Side-chain swaps in a minibinder against a multidrug transporter

The target is a multidrug transporter from Bacillota, or possibly one domain of it: MAEYEFKEKDWKLFRAKIGGWQEAYMEKLLEEYKEILSEDIPASKRFWKLEKKIREDQKNPGVLIDDMRRSTMLVNLYSLIGWQVISLEDLSDFSEDLQKKVAWFTGR

Its site has a largely hydrophobic helical surface, including Leu74, Val75, Tyr78, Trp83, Trp104 and Phe105, alongside the charged Lys59, Asp66, Asp67, Arg69 and Lys101.

Our starting binder has three helices and 64 residues: SDEYLFRIGVRLVRARAASEGEKLSDDEVYEQAYALMEAVKREYGDNYTDDQAPELLMEIVMAQ

Predicted starting complex, target first:
């Protein structure tokens, strides 16, 4: 079992990177939304399909993180990887101990 | 608190389901999150702070 002791440098780096990760992920979502709007179905069906998709996407940490604290950093990183917003490669600048801990959680 | 444990559990269940390509209803997510909360309380009682709760839940997830 990998052990990780909290490091302020990792937290500062997470704060610095999260905005960019979310922007890149939401660019992918915007392309999906364009595809919904281009479907050959009635306008009302496209509208409500898009509304449902956007509402469901708010459960994704690539769109919204509502508990962004030092104590939740590992949960948020685990969630970002689980939803495929980022991969372990995106953590290469973080401390080695953090990378090992997150890899352990995501590898099960 | 129980409410906090449950909220973190919901996020962990959803993240796990997403990683596996599994679709869960909200009721299924809540059922699994409730089970995680009960597992933390069974293992640790009240011997933790809210700042420790996220890591304890993650340890329980990995033990299963």
């Amino acid at each position: 079992m990998a052990e990780y002791e909290f490091k302020e440098k990792d937290w500062k780096l997470f704060r610095a990177k999260i905005g960019g990760w979310q922007e890149a992920y939401m660019e992918k979502l915007l392309e999906e939304y364009k595809e919904i709007l281009s479907e050959d179905i009635p306008a009302s069906k496209r509208f409500w399909k898009l509304e449902k998709k956007i509402r469901e996407d708010q459960k994704n940490p690539g769109v919204l993180i509502d508990d962004m604290r030092r104590s939740t950093m590992l949960v948020n990183l685990y969630s970002l990887i689980g939803w495929q917003v980022i991969s372990l490669e995106d953590l290469s600048d973080f401390s080695e101990d953090l990378q090992k801990k997150v890899a352990w959680f995501t590898g099960r | 608190s129980d409410e906090y444990l449950f909220r973190i559990g919901v996020r962990l269940v959803r993240a796990r389901a997403a990683s596996e390509g599994e679709k869960l209803s909200d009721d299924e997510v809540y059922e699994q999150a409730y089970a995680l909360m009960e597992a933390v309380k069974r293992e640790y009682g009240d011997n933790y702070t809210d700042d420790q709760a996220p890591e304890l839940l993650m340890e329980i997830v990995m033990a299963q």

Every structure and outcome here comes from computational prediction, and none is measured. Each mutant is built on and compared with the best design so far, the template.

1. In binder helix 3, Met58 lies against target Leu74, Val75, Tyr78 and Phe105, and Met62 against target Trp104, Phe105 and Arg108. Is the p.Met58Leu, p.Met62Ala mutant the better binder? Yes, it is predicted better and becomes the template. Leu58 keeps all four partners, Ala62 gives up Arg108, and binder Glu59 gains target Phe105. Leucine may fill the same space with less flexibility to lose.

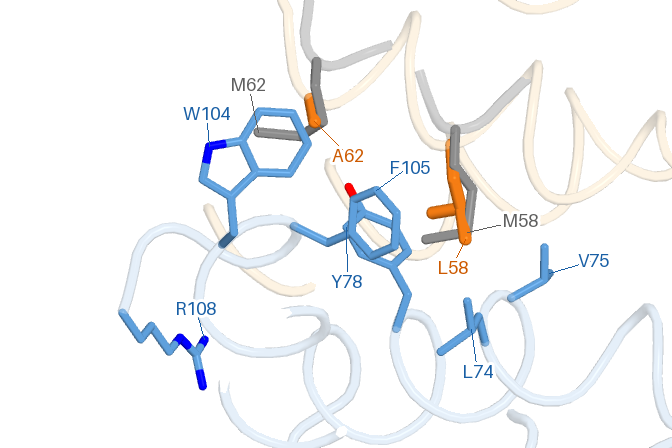
Swaps p.Met58Leu and p.Met62Ala near target Tyr78 and Phe105, with old side chains gray, new ones orange and target residues blue. Throughout, dashed lines are the polar contacts of just the one model drawn; the text follows the consensus of the predictions, so the two can differ.

2. Ala15, in binder helix 1, rests on target Tyr78 and Ser79, while the binder's loop residue Asp51 pairs with target Arg69 and touches Ser71. Take p.Ala15Asp with p.Asp51Ala: better, worse or equivalent? Far worse, in the prediction. Asp15 hydrogen-bonds to target Ser79 and Trp83, but helix 1 loses target Val75, and the salt bridges to Asp67 and Arg69 disappear. A charge in this snug spot may displace the helix.

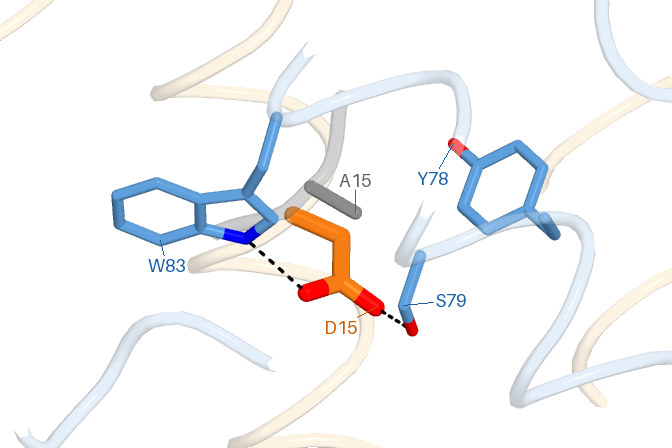
Swap p.Ala15Asp with target Tyr78, Ser79 and Trp83.

3. Binder Tyr4 hydrogen-bonds to target Asp67 and Arg69, and binder Pro54 sits against target Ser71. Do p.Tyr4Asn and p.Pro54Asp weaken the interaction? Yes, predicted binding weakens. Asn4 only grazes its partners, Asp54 meets target Val75, and the Arg69 salt bridge goes. Asparagine is probably too short, and aspartate a poor neighbor for valine.

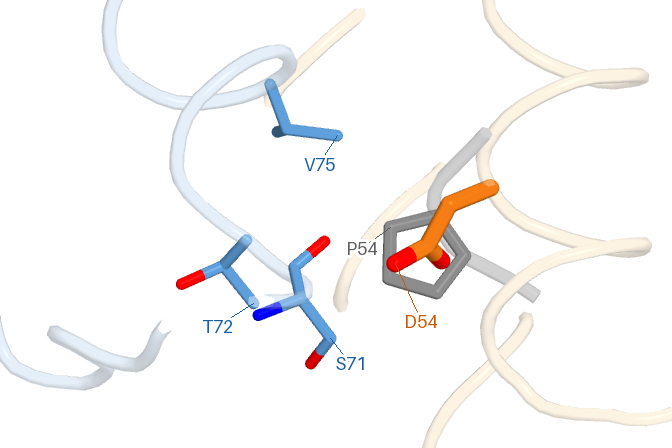
Swap p.Pro54Asp with target Ser71, Thr72 and Val75.

4. Binder Leu12 and Leu58 share target Val75 and Tyr78, with Leu58 also reaching Leu74 and Phe105. Is the p.Leu12Val, p.Leu58Ile mutant better? No, it is predicted worse. Ile58 loses Leu74, and binder Val12 and Ile8 both lose Val75. Side chains that branch near the backbone seem to cover this patch less well.

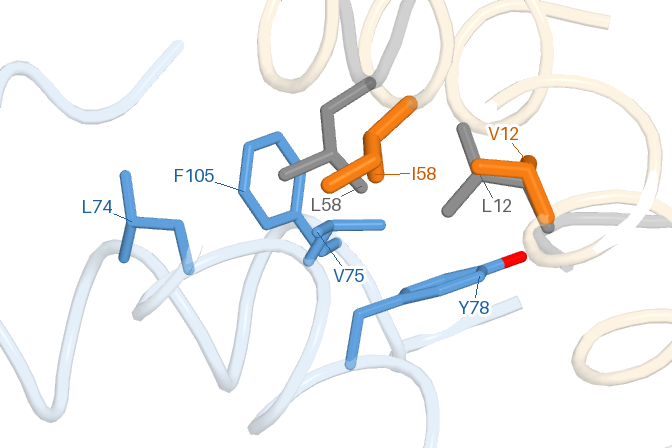
Swaps p.Leu12Val and p.Leu58Ile with target Leu74, Val75 and Tyr78.

5. Binder Ile8 contacts target Val75, and binder Glu55 brushes target Leu74. Are p.Ile8Lys and p.Glu55Leu a gain, a loss or neither? A predicted loss. Lys8 pairs with target Asp66 and Asp67, binder Arg11 loses Asp67, and Leu55 makes only glancing contacts. Lysine apparently gives up a hydrophobic contact to compete for an acid already engaged.

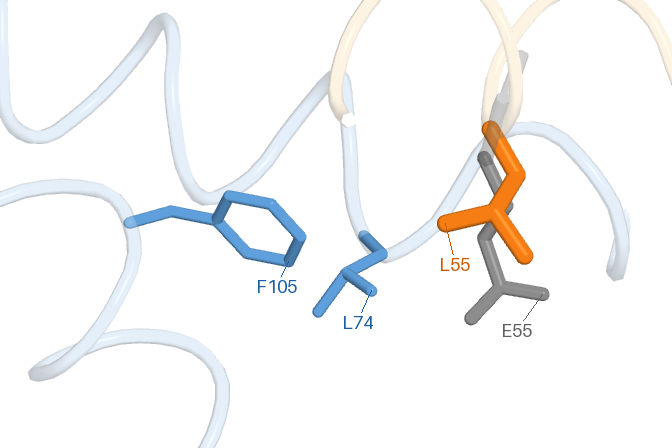
Swap p.Glu55Leu with target Leu74 and Phe105.

6. With binder Ile8 on target Val75, and binder Asp51 on target Arg69 and Ser71, do p.Ile8Lys and p.Asp51Met weaken binding? Yes, greatly, as modelled. Lys8 again takes both target aspartates at binder Arg11's expense, and Met51 cannot pair with Arg69. The two disruptions may compound each other.

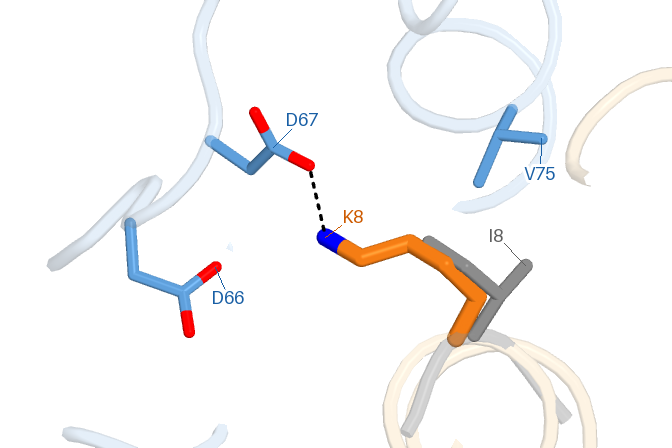
Swap p.Ile8Lys with target Asp66, Asp67 and Val75.

7. Asp26, in binder helix 2, forms a salt bridge with target Lys59, and binder Ala62 touches target Trp104 and Phe105. Is the p.Asp26Asn, p.Ala62Phe mutant better? No, it is predicted far worse. Phe62 adds target Tyr78 and Arg108, but the bridge disappears and binder Glu59 leaves Phe105. Lost charge, added bulk or both could be responsible.

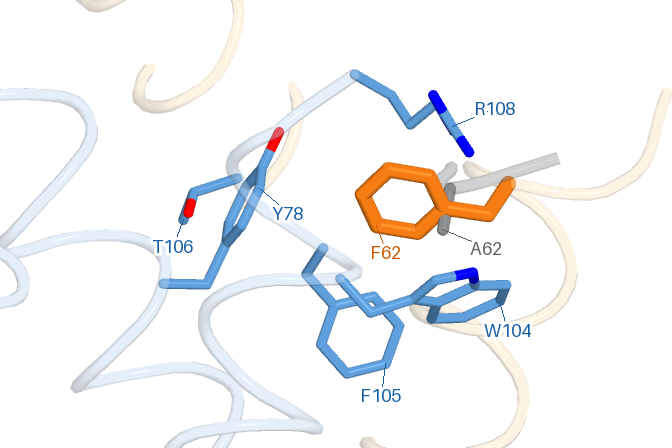
Swap p.Ala62Phe with target Tyr78, Trp104, Phe105 and Arg108.

8. Binder Arg14 lies against target Lys59 despite their like charges, and binder Ala18 against target Trp83. Consider p.Arg14Phe with p.Ala18Glu: better, worse or equivalent? Worse, by prediction. Phe14 keeps Lys59, while Glu18 meets target Gly82 and Trp83. Placing an acid there may cost more than relieving the repulsion saves.

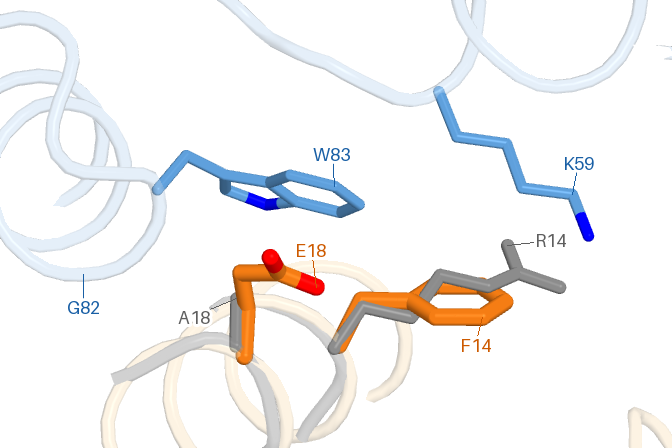
Swaps p.Arg14Phe and p.Ala18Glu with target Lys59, Gly82 and Trp83.

9. Binder Glu55 skims target Leu74, while binder Glu59 pairs with target Lys101 and touches Phe105. Do p.Glu55Met and p.Glu59Pro weaken the interaction? No, predicted binding is essentially unaffected, and the template stays. Met55 reaches the target's Tyr4 and Phe105, and Pro59 keeps Phe105. New hydrophobic contact may offset the lost salt bridge.

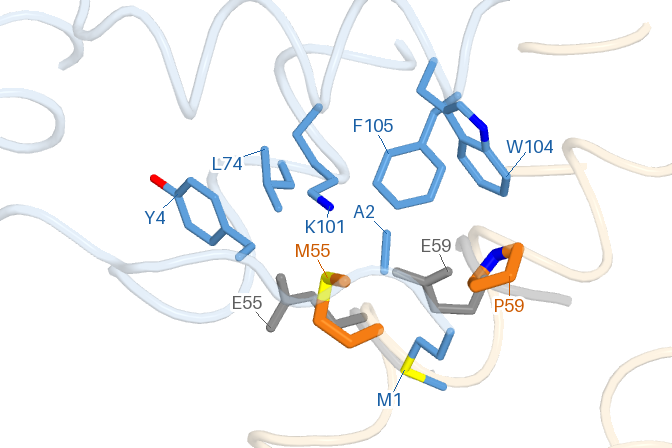
Swaps p.Glu55Met and p.Glu59Pro with target Tyr4, Lys101 and Phe105.

10. Binder Ala15 faces target Tyr78 and Ser79, and binder Asp26 pairs with target Lys59. Is the p.Ala15Phe, p.Asp26Glu mutant better? No, it is predicted far worse. The binder cannot be placed reliably, so we have no contacts to read. Since glutamate preserves the charge, crowding by the ring is a reasonable guess.

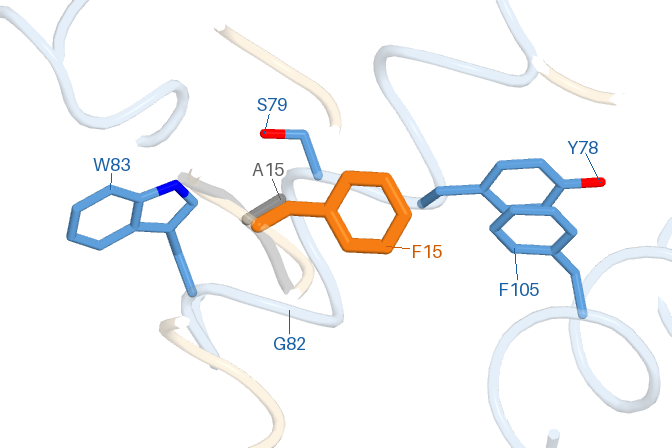
Swap p.Ala15Phe with target Tyr78, Ser79 and Trp83.

11. Binder Arg11 pairs with target Asp67, while Val40, in binder helix 2, has no lasting target contact. Are p.Arg11Lys and p.Val40Phe a gain, a loss or neither? A predicted gain, and both enter the template. Lys11 pairs with target Asp66 instead, and binder Pro54 adds target Thr72. Phe40 still makes no steady contact; it might stabilize the binder itself, but the interface cannot tell us.

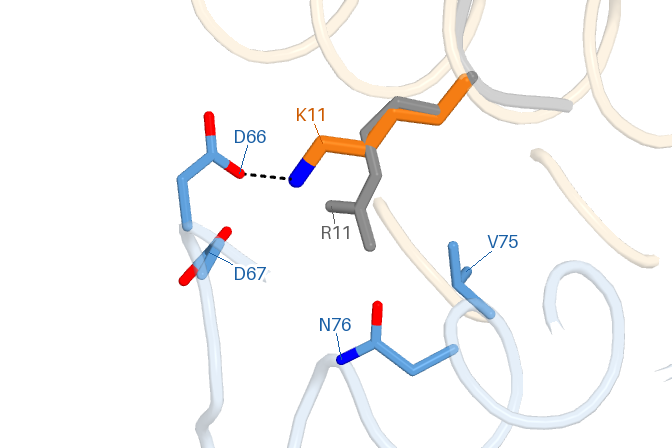
Swap p.Arg11Lys with target Asp66 and Asp67.

12. Binder Glu55 now rests on target Leu74, and binder Glu59 engages target Lys101 and Phe105. Do p.Glu55Arg and p.Glu59Ile weaken binding? No, the prediction hardly moves, so neither is kept. Arg55 grazes Leu74 and Ile59 retains Phe105, suggesting that the Lys101 bridge is dispensable.

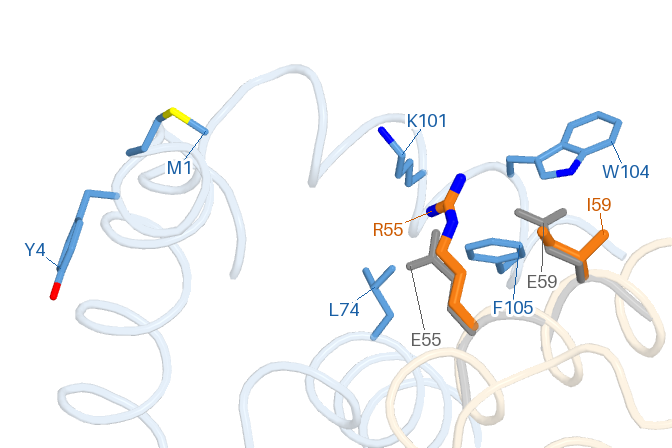
Swaps p.Glu55Arg and p.Glu59Ile with target Leu74, Lys101 and Phe105.

13. Lys23, in a binder loop, has no steady target partner, and binder Val61 just reaches target Tyr78. Is the p.Lys23Asn, p.Val61His mutant better? No, it is predicted comparable, and the template stands. His61 leans on Tyr78 and hydrogen-bonds to it, perhaps only repaying the cost of shedding water.

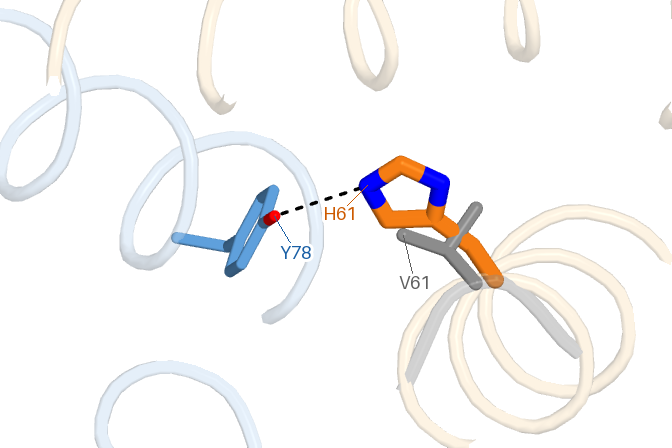
Swap p.Val61His with target Tyr78.

14. Binder Ala15 touches target Tyr78 and Ser79, and binder Glu59 touches target Lys101 and Phe105. Take p.Ala15Leu with p.Glu59Asp: better, worse or equivalent? Far worse, as computed. Asp59 keeps only Lys101. Leu15 adds target Gly82 and Trp83, but helix 1 loses target Val75, and binder Ser19 loses its backbone hydrogen bond to Gly82. Bulk at position 15 probably props the helix away.

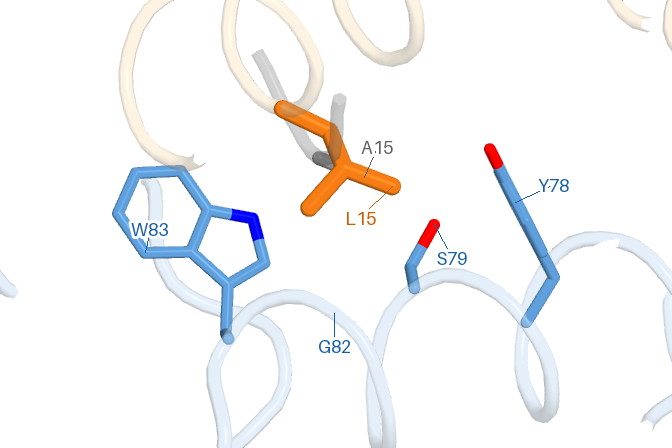
Swap p.Ala15Leu with target Tyr78, Ser79, Gly82 and Trp83.

15. Binder Asp51 pairs with target Arg69, and binder Glu55 contacts target Leu74. Do p.Asp51Asn and p.Glu55Asn weaken the interaction? No, modelled binding is about the same, leaving the template in place. Asn55 keeps Leu74, while Asn51 only brushes target Arg69 and Ser71. This salt bridge, too, seems to contribute little.

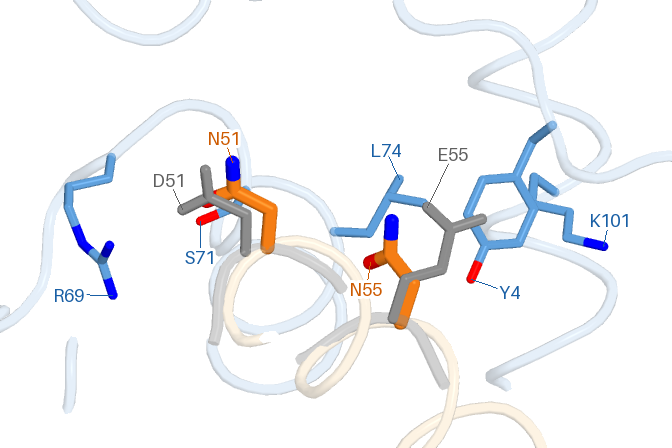
Swaps p.Asp51Asn and p.Glu55Asn with target Arg69, Ser71 and Leu74.

16. With binder Ala18 on target Trp83 and binder Asp51 bridging to target Arg69, is the p.Ala18Val, p.Asp51Glu mutant better? No, it is predicted comparable and is not kept. Glu51 trades the bridge for contact with target Ser71. Val18 stays on Trp83, where a modest hydrophobic group evidently fits.

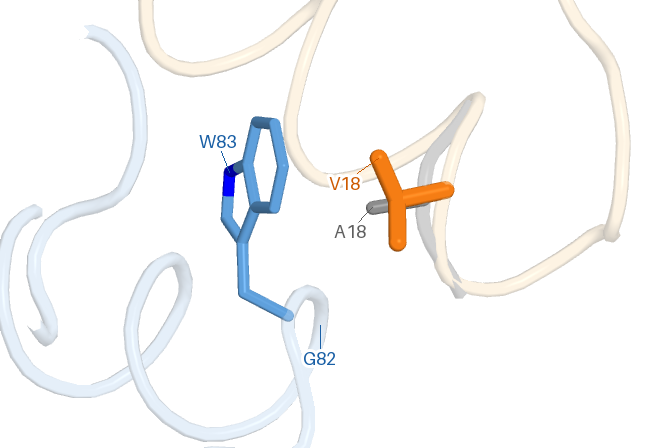
Swap p.Ala18Val with target Gly82 and Trp83.

17. Binder Tyr4 hydrogen-bonds to target Asp67 and Arg69, and binder Leu58 nestles among target Leu74, Val75, Tyr78 and Phe105. Are p.Tyr4Arg and p.Leu58Phe a gain, a loss or neither? A predicted loss. Phe58 keeps all four partners, but Arg4 loses the hydrogen bonds and lies against Arg69. Repulsion may outweigh a new bridge from binder Arg7 to target Asp66, though the ring could also contribute.

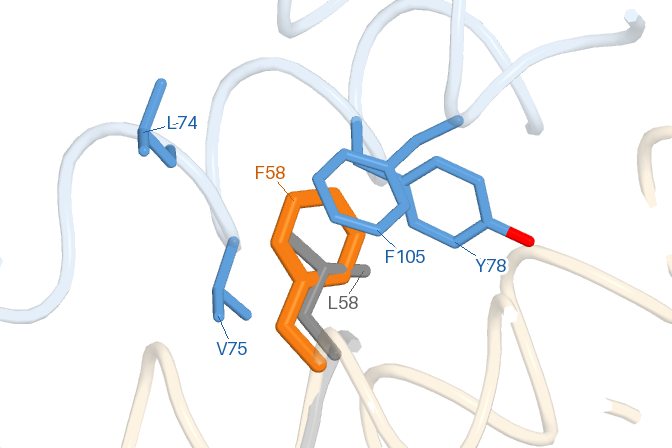
Swap p.Leu58Phe with target Leu74, Val75, Tyr78 and Phe105.

18. Binder Lys11 pairs with target Asp66, and binder Ala62 meets target Trp104 and Phe105. Do the reversions p.Lys11Arg and p.Ala62Met weaken binding? No, it is predicted essentially unchanged, and the template stays. Arg11 engages target Asp67 and Asn76, and Met62 adds target Tyr78 and Arg108. The earlier gains may therefore owe more to binder Leu58 and Phe40, though neither is tested alone.

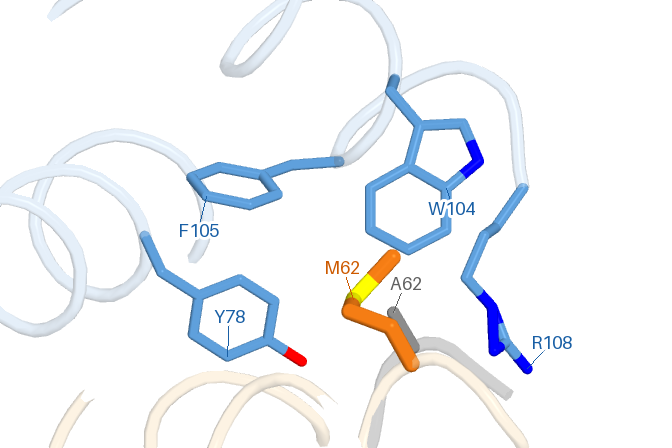
Swap p.Ala62Met with target Tyr78, Trp104, Phe105 and Arg108.

19. Binder Lys11 holds target Asp66, and binder Leu58 contacts target Leu74, Val75, Tyr78 and Phe105. Is the p.Lys11Arg, p.Leu58Trp mutant better? No, it is predicted far worse. Arg11 bridges target Asp66 and Asp67, but Trp58 trades Leu74 and Val75 for target Lys101, and binder Ile8 also loses Val75. Since arginine is tolerated in the previous mutant, tryptophan's bulk is the likelier cause.

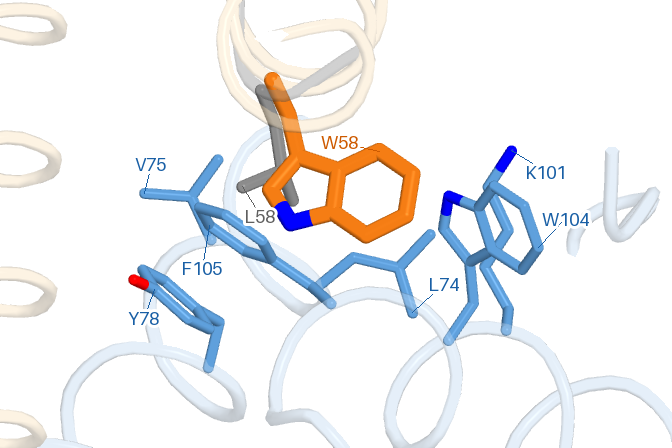
Swap p.Leu58Trp with target Leu74, Val75, Tyr78, Lys101 and Phe105.

The best design is mutant 11, carrying p.Arg11Lys, p.Val40Phe, p.Met58Leu and p.Met62Ala. It has a confidently modelled interface and is predicted to bind far better than the start: SDEYLFRIGVKLVRARAASEGEKLSDDEVYEQAYALMEAFKREYGDNYTDDQAPELLLEIVAAQ

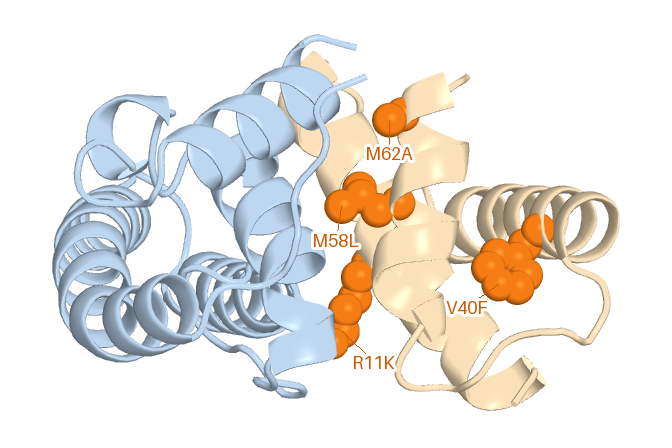
The final complex, with the target pale blue, the binder pale orange and side chains that differ from the start as orange spheres.

So what does this target want? The predictions favor aliphatic side chains at binder positions 8, 12 and 58, covering the surface around target Val75 and Tyr78, with isoleucine at 8 and leucine at the other two. Elsewhere on the binder they favor a tiny residue at 15, alanine or valine at 18, a positive charge at 11, alanine or methionine at 62, and keeping Tyr4, Asp26, Phe40 and Pro54. Positions 55 and 59 look permissive, and 51 accepts asparagine or glutamate.

Because the swaps come in pairs, each preference is an inference. The predictions argue against bulk or charge at binder position 15, aromatic rings at 58 or 62, positive charges at 4 or 8, and acids at 18 or 54. Above all, they disfavor new contacts gained at the cost of helix 1's hold on target Val75.